# Designing a minibinder for a DUF448 domain-containing protein

This site on a DUF448 domain-containing protein from a Bacillota bacterium poses a chemical problem. It is rich in arginine and lysine, whose flexible, charged side chains are comfortable in water, and a glycine-rich loop runs through it. A binder must offer these groups enough to repay the water they lose.

Target sequence: MVKVKKIPMRQCIACRNQKPKRELVRIVRNNQGQLLFDQKGKLPGRGAYLCVSADCLRKAVKENLFARHLDIKPDAALLAQLENLIGDNPD

Starting binder, 94 residues: SKKRFKRIKRAIKLSVAKFAKKNGLSKKQKRRITKLFIKIAKLNVEAGASDMDLLDTLENYADGYFEEDGENGELDFGESYEDFIYDFEKRLNQ

Predicted complex (target, then binder):
């Protein structure tokens, strides 16, 4: 039996493009009010998705999109984590 | 909120039971999965998470959890994992 697989799509909070969930970074606010990088997608909580892109991260920070979507600003450690993830793409 | 969590908890129990029967899971495996998913659902509800957040999280656990158990060997993730999520989502919307 052949089954059609659907890839879950999510919208980036910055560029608003729909992309496969696995291509996006998920940031979660948990029940303790902490913002966490959800590397494996397994952290429970309220989530927002962002492209692995310097432009999208810059826009999210500049326009306070994490606070808009998750009600809390990322701390410096989370931002550094995201910047390292994005900047680790070798040319 | 209490009413929403009760609906989610019931949907989890029914969907895991159906999956466990179809896939021949042991009583221990069924109990572990049910307990884990109910815990995740409680944390999501406490965080104010949407049904989409819960579906996202359970989807990833269902995929990874079934692989890690290894007791079913080379499960077809599409058949087992997507069928479970489809059934759960349907029950959640009832």
């Amino acid at each position: 039996m052949v089954k059609v697989k659907k890839i879950p799509m999510r919208q980036c909070i910055a560029c608003r493009n729909q992309k496969p969930k696995r291509e996006l970074v998920r940031i979660v606010r948990n029940n303790q009010g902490q913002l966490l990088f959800d590397q494996k997608g397994k952290l429970p909580g309220r989530g927002a998705y962002l492209c692995v892109s310097a432009d999208c991260l810059r826009k999210a920070v500049k326009e306070n999109l994490f606070a808009r979507h998750l009600d809390i600003k990322p701390d410096a450690a989370l931002l550094a984590q995201l910047e390292n993830l994005i900047g680790d793409n070798p040319d | 909120s209490k009413k929403r969590f009760k609906r989610i908890k019931r949907a989890i129990k029914l969907s895991v039971a159906k999956f466990a029967k179809k896939n021949g899971l042991s009583k221990k495996q069924k109990r572990r999965i049910t307990k884990l998913f109910i815990k995740i659902a409680k944390l999501n509800v406490e965080a104010g998470a949407s049904d989409m957040d819960l579906l996202d999280t359970l989807e990833n656990y269902a995929d990874g959890y079934f692989e890690e158990d290894g007791e079913n060997g080379e499960l077809d993730f599409g058949e087992s994992y997507e069928d479970f999520i489809y059934d759960f989502e349907k029950r959640l919307n009832q």

All structures and binding effects here are inferred by computation, not observed. Each step mutates the baseline, meaning the best design so far, and is compared with it. Target residues are always marked as such; the rest belong to the binder.

## Helix 3 and its flanks

Step 1. Ala47 rests against target Asn30 and Asn31, Ala49 against target Gly45 and Arg46, and Glu79 against target Lys3. How is the favourability of binding affected by leucine in place of Ala47, tyrosine in place of Ala49 and methionine in place of Glu79?

Result: It is predicted to go down, and no reliable bound arrangement emerges. Larger side chains may not fit where the alanines sit, though no mutation is isolated.

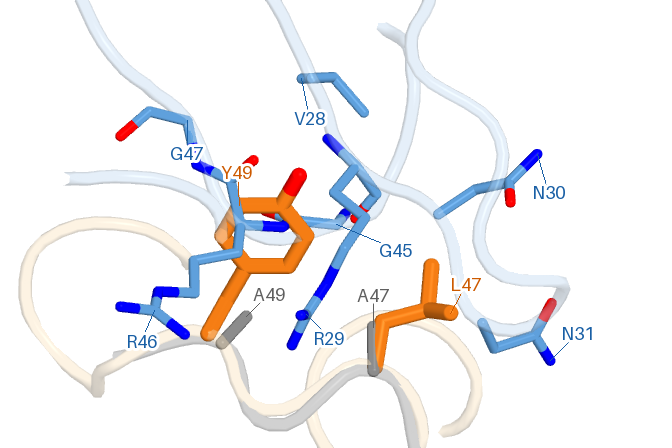
Tyr49 and Leu47 laid onto the baseline pose near target Asn30, Asn31, Gly45 and Arg46, with old side chains gray, new ones orange and target residues blue. Each close-up shows one of several predicted models, with close polar atoms joined by dashes; the text counts only contacts that most of the models share.

Step 2. On helix 4, Glu82 touches target Lys5, while Glu89 has no lasting target contact. Would aspartate in place of Glu82 and alanine in place of Glu89 make the binder better?

Result: Probably not; predicted binding looks unchanged, so the baseline stays. Asp82 still touches target Lys5, suggesting that a shorter acid suffices. Elsewhere, Glu46 loses its hydrogen bond to target Asn31, and Ala47 its contact with target Asn30.

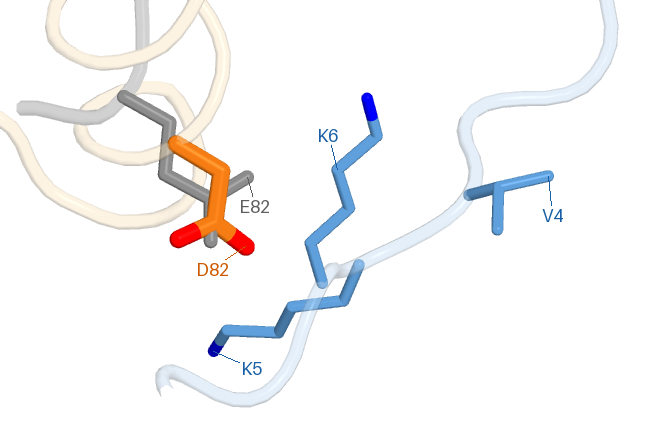
Aspartate in place of Glu82, beside target Lys5.

Step 3. On helix 3, Glu59 touches target Pro8 and forms a salt bridge with target Lys21, while Asn60 hydrogen-bonds to the backbone of target Gly41. How do tyrosine in place of Glu59, tryptophan in place of Asn60 and tyrosine in place of Glu82 look for binding?

Result: Poor; modelled binding deteriorates, and the binder's placement becomes uncertain. Added bulk and lost negative charge could both contribute.

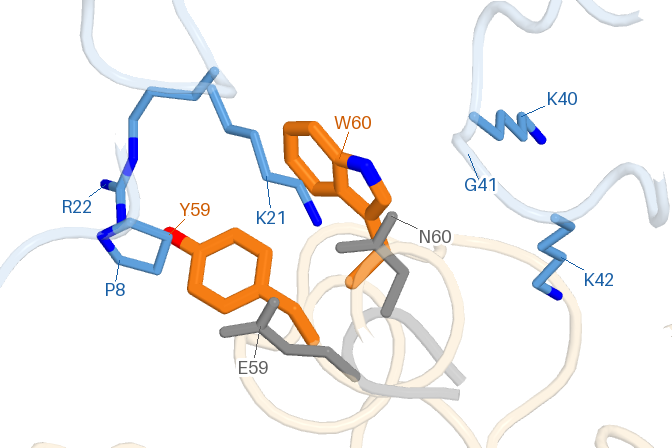
Trp60 and Tyr59 near target Pro8, Lys21 and Gly41.

Step 4. Met52 lies against target Arg10, and Asn60 against target Gly41. With glutamate in place of Met52 and glycine in place of Asn60, is the binder stronger or weaker than the baseline?

Result: Stronger, by prediction, and this becomes the baseline. Glu52 keeps the contact with target Arg10 and adds a salt bridge. Gly60 only grazes the target loop, while Thr57 gains a hydrogen bond to the backbone of target Leu43 and contact with target Pro44. Charge pairing, a closer fit to the loop, or both may explain the gain.

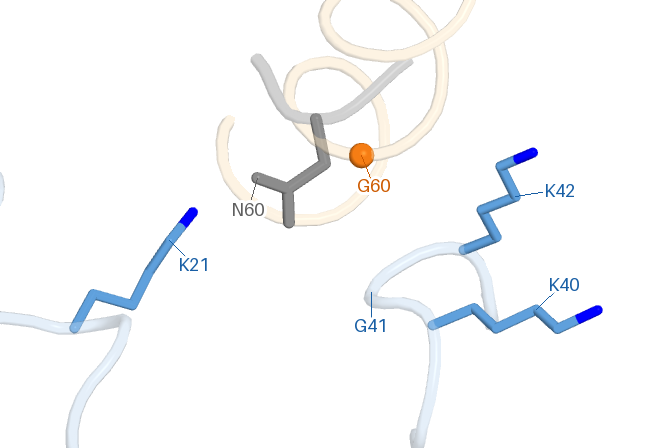
Glycine in place of Asn60, near target Lys40, Gly41 and Lys42.

## The middle of helix 3

Step 5. Asp56 forms salt bridges with target Arg10 and Lys21 and a hydrogen bond with target Tyr49. Thr57 sits on the target loop, and Glu82 now pairs with target Lys5. How does binding respond to glutamate in place of Asp56, asparagine in place of Thr57 and lysine in place of Glu82?

Result: Its computed favourability falls sharply, leaving no trustworthy pose. Glu56 keeps the charge but may be too long; either accompanying mutation could also be responsible.

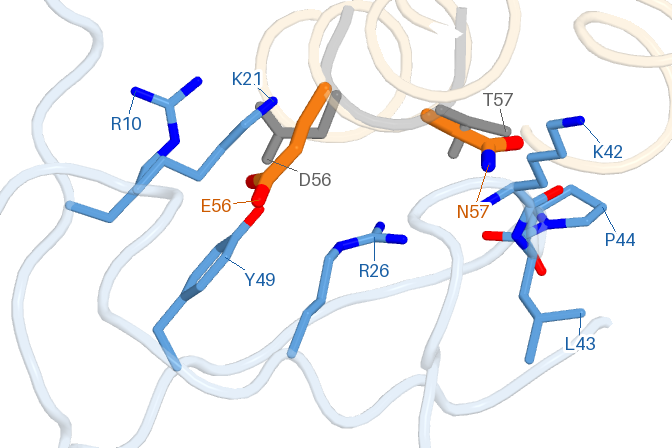
Glu56 and Asn57 laid onto the baseline pose, near target Arg10, Lys21, Leu43 and Tyr49.

Step 6. Asp53 forms a salt bridge with target Arg26 and hydrogen-bonds to the backbone of target Gly47. Leu36, on helix 2, makes no steady target contact. Do phenylalanine in place of Leu36 and leucine in place of Asp53 make the binder stick better?

Result: No, predicted binding is far worse, with no settled placement. Leucine can make neither polar interaction, which is the likeliest cause, although Phe36 might disturb the fold.

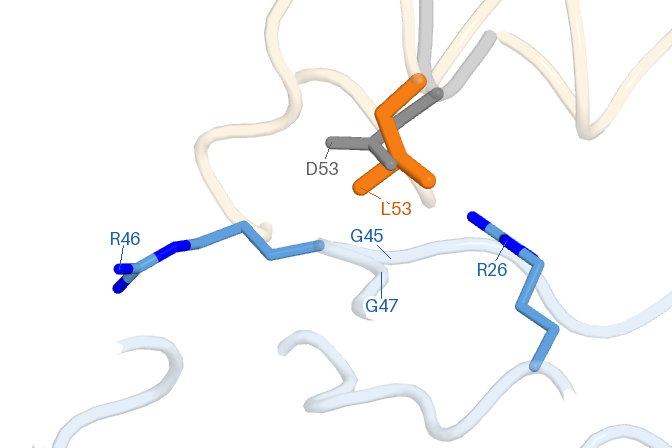
Leu53 laid onto the baseline pose, near target Arg26 and Gly47.

Step 7. Asp56 pairs with target Arg10 and Lys21, and Glu82 with target Lys5. Would glutamine in place of both Asp56 and Glu82 make the binder better?

Result: Probably not; it looks far worse in the prediction, and the complex is poorly defined. Glutamine can hydrogen-bond but is neutral, so lost salt bridges are a plausible cause.

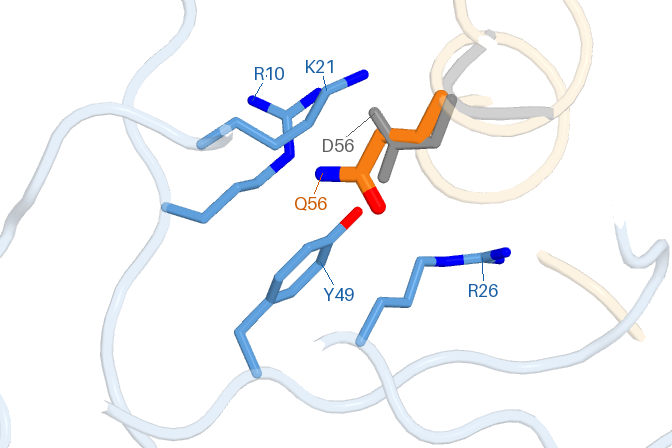
Gln56 laid onto the baseline pose, near target Arg10, Lys21 and Tyr49.

Step 8. Thr57 hydrogen-bonds to the backbone of target Leu43, Glu59 pairs with target Lys21, and Glu89 has no regular target partner. How do asparagine in place of Thr57, glutamine in place of Glu59 and aspartate in place of Glu89 look for binding?

Result: Very poor; expected binding drops steeply, without a dependable pose. Asn57 also featured in step 5, which casts suspicion on it, but neutralising Glu59 may matter too.

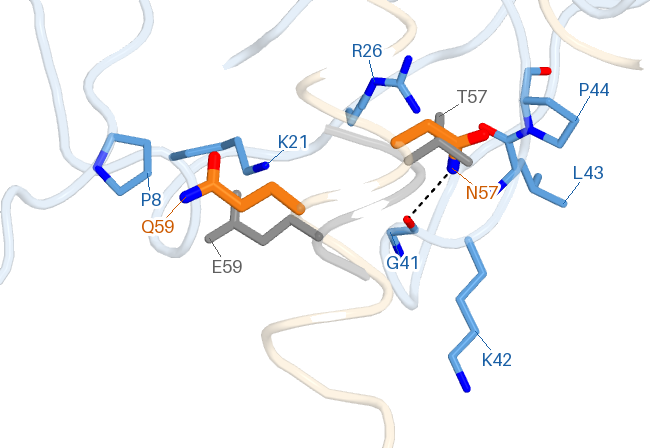
Asn57 and Gln59 near target Lys21, Lys42 and Leu43.

## Around the target loop and target Arg10

Step 9. Tyr61, on helix 3, lies against target Lys42. Is the variant with leucine in place of Tyr61 a stronger or weaker binder?

Result: Weaker, as modelled. Leu61 still touches target Lys42, so contact alone is not enough. An aromatic ring may suit lysine's long chain and positive charge better.

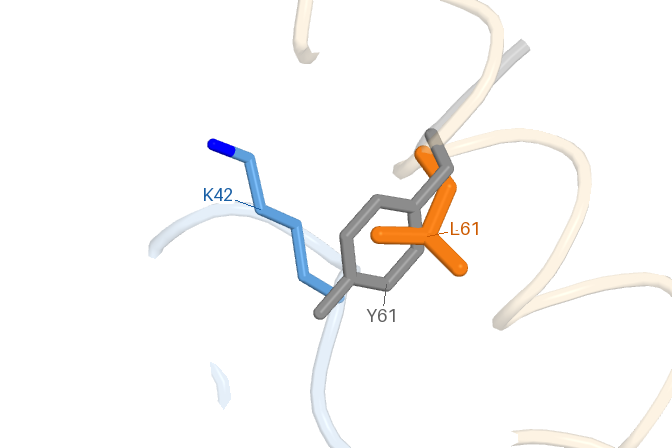
Leucine in place of Tyr61, beside target Lys42.

Step 10. Asn44, on helix 2, touches target Pro44 and hydrogen-bonds to the backbone of target Gly45. Ser80 and Tyr81 lack steady target contacts. How is binding affected by tryptophan in place of Asn44 and glutamine in place of both Ser80 and Tyr81?

Result: Its predicted favourability goes far down, and no convincing complex forms. Tryptophan probably crowds the loop and sacrifices the hydrogen bond, though the helix 4 mutations may contribute.

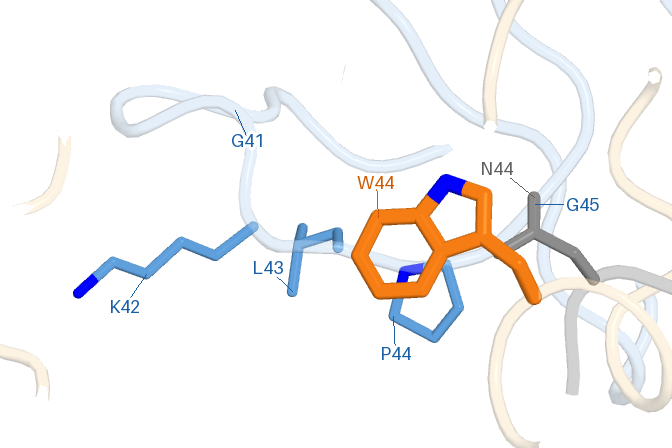
Tryptophan in place of Asn44, near target Pro44 and Gly45.

Step 11. Glu52 forms a salt bridge with target Arg10. Does lysine in place of Glu52 make the binder stick better?

Result: No, it makes computed binding worse. Lys52 hardly reaches target Arg10, probably because like charges repel. This fits step 4, where neutral methionine gave way to an acid, without showing how much of that gain came from Glu52.

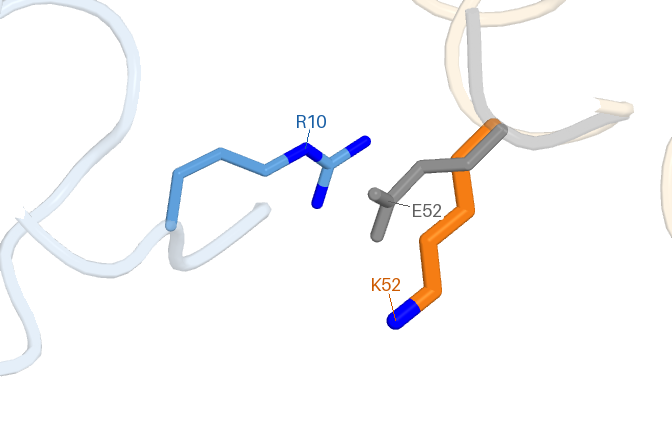
Lysine in place of Glu52, beside target Arg10.

## The rim and the supporting scaffold

Step 12. Arg32 on helix 2 and Tyr65 on the strand have no lasting target contacts, while Gly48, in a loop, brushes target Arg46. Would isoleucine in place of Arg32, alanine in place of Gly48 and serine in place of Tyr65 make the binder better?

Result: Probably, yes; the predicted gain is large, and all three enter the baseline. Ser65 makes a backbone hydrogen bond with target Lys42. Ile32 and Ala48 add no contacts, and Thr57 loses touch with target Pro44. The new bond may help, as may a steadier fold, but the credit cannot be divided.

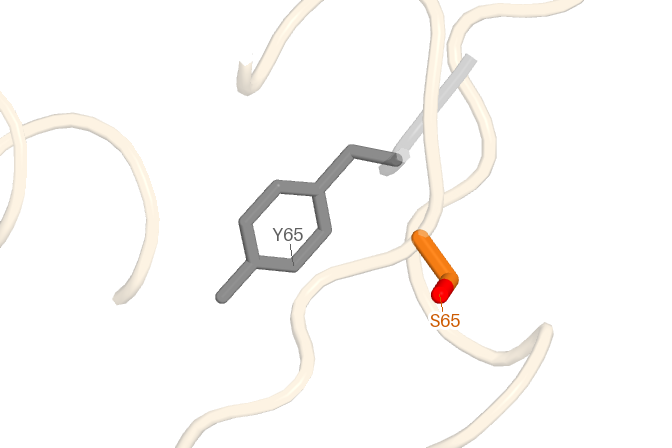
Serine in place of Tyr65, with the old binder laid onto the new pose and no target residue close enough to draw.

Step 13. Ser15, on helix 1, makes no steady contact with the target. How does alanine in place of Ser15 look for binding?

Result: Promising: modelled binding improves, and Ala15 joins the baseline. It has no steady target contact either, and Glu82 stops packing against target Lys5, so the contacts do not explain the gain. Alanine favours helices and may stabilise the fold.

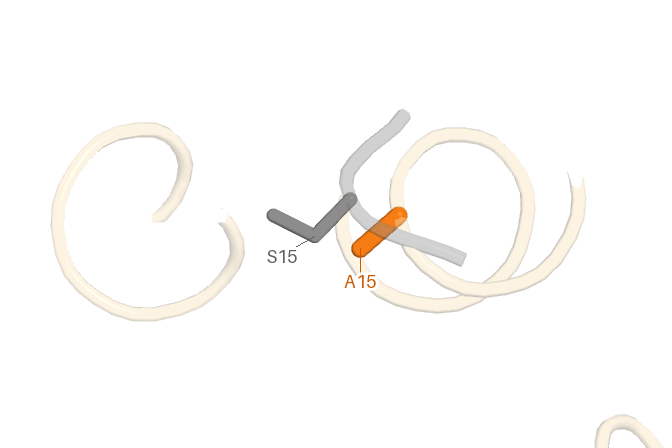
Alanine in place of Ser15, with no target residue close enough to draw.

## Where helices 2 and 3 meet the target

Step 14. Gly60 skims target Lys40, Gly41 and Lys42, and Tyr61 rests on target Lys42. With tryptophan in place of both Gly60 and Tyr61, is the binder stronger or weaker?

Result: Much weaker, by prediction. Trp60 touches target Lys21, Arg22 and Gly41, while Trp61 touches target Lys42 and hydrogen-bonds to its backbone. However, Asp63 loses its salt bridge to that lysine, Ala49 its packing against target Arg46, and Thr57 its packing against target Leu43. The large rings seem to make contacts by displacing better ones.

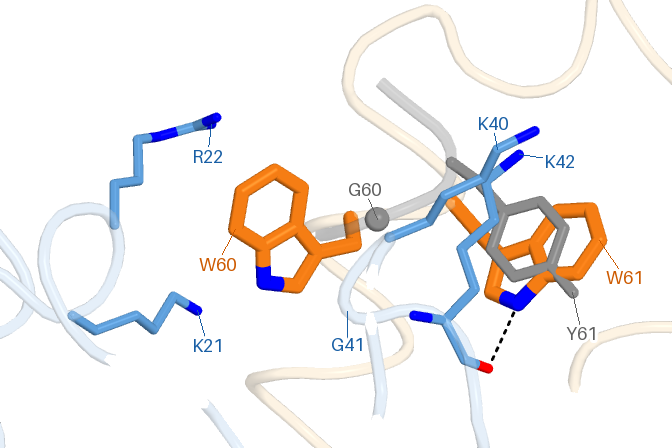
Trp60 and Trp61 near target Lys21, Arg22, Gly41 and Lys42.

Step 15. Glu46, on helix 2, touches and hydrogen-bonds to target Asn31, while Gly60 faces the target loop. How is binding affected by phenylalanine in place of Glu46 and tyrosine in place of Gly60?

Result: Its computed favourability drops greatly, and the pose is unresolved. Another ring at position 60 again suggests crowding, although phenylalanine also cannot replace the hydrogen bond of Glu46.

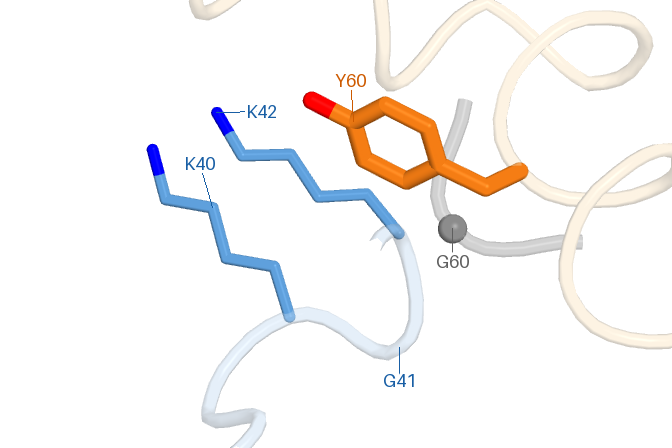
Tyrosine in place of Gly60, near target Lys40, Gly41 and Lys42.

Step 16. Thr57 nestles against target Lys42 and Leu43, hydrogen-bonding to the latter's backbone. Does aspartate in place of Thr57 make the binder stick better?

Result: No, expected binding is far worse, with no reliable placement. Aspartate, like the asparagine tried earlier, lacks threonine's hydroxyl and methyl groups. This spot apparently needs that particular fit, despite the positive charge nearby.

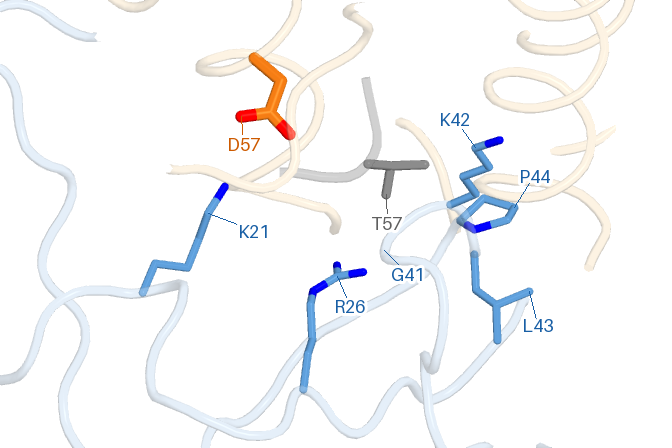
Asp57 laid onto the baseline pose, near target Lys42, Leu43 and Pro44.

Step 17. Ala47, on helix 2, sits against target Asn30 and Asn31. Would threonine in place of Ala47 make the binder better?

Result: Probably not; predicted binding looks far worse. Thr47 keeps those contacts and reaches target Gly45, and Glu82 again packs against target Lys5. But Asn44 loses its packing against target Pro44, as does Glu46 against target Asn31. A branched side chain may nudge helix 2 out of position, consistent with the Leu47 variant in step 1.

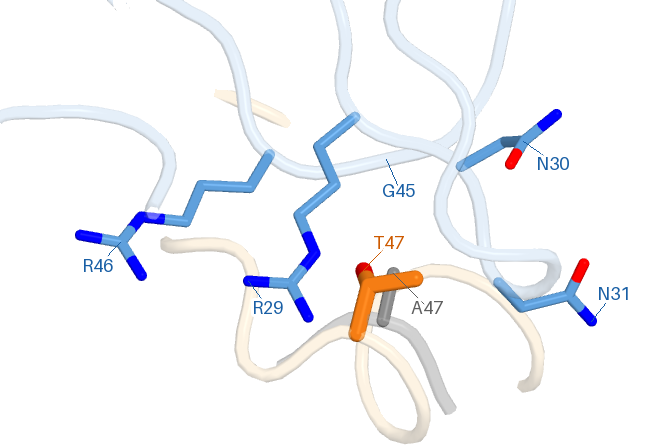
Threonine in place of Ala47, near target Asn30, Asn31 and Gly45.

## The whole interface

The best design comes from step 13 and is predicted to bind far better than the start. It carries Ala15, Ile32, Ala48, Glu52, Gly60 and Ser65.

Final sequence: SKKRFKRIKRAIKLAVAKFAKKNGLSKKQKRIITKLFIKIAKLNVEAAASDEDLLDTLEGYADGSFEEDGENGELDFGESYEDFIYDFEKRLNQ

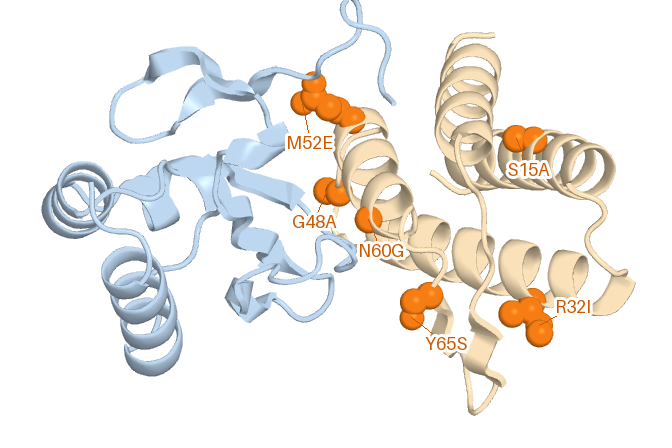
The final complex, with the target pale blue, the binder pale orange and side chains that differ from the start as orange spheres.

The predictions favour an acidic face on helix 3: Glu52 for target Arg10, Asp53 for target Arg26, Asp56 for target Arg10, Lys21 and Tyr49, and Glu59 for target Lys21. Of these, only position 52 is tested alone.

Along the target's glycine-rich loop, they favour threonine at 57, tyrosine over leucine at 61, and a compact hydrogen-bonding residue at 44, supported by the binder's Leu43, Asp63 and Ser65. Glu46 supplies a polar partner for target Asn31. Small side chains are preferred at 47 and, on evidence from combined mutations, at 49 and 60. Away from the interface, alanine is favoured over serine at 15.

The predictions argue against neutralising or reversing the helix 3 acids, putting an acid at 57, and adding bulk where the chains approach closely, even when that bulk makes new contacts.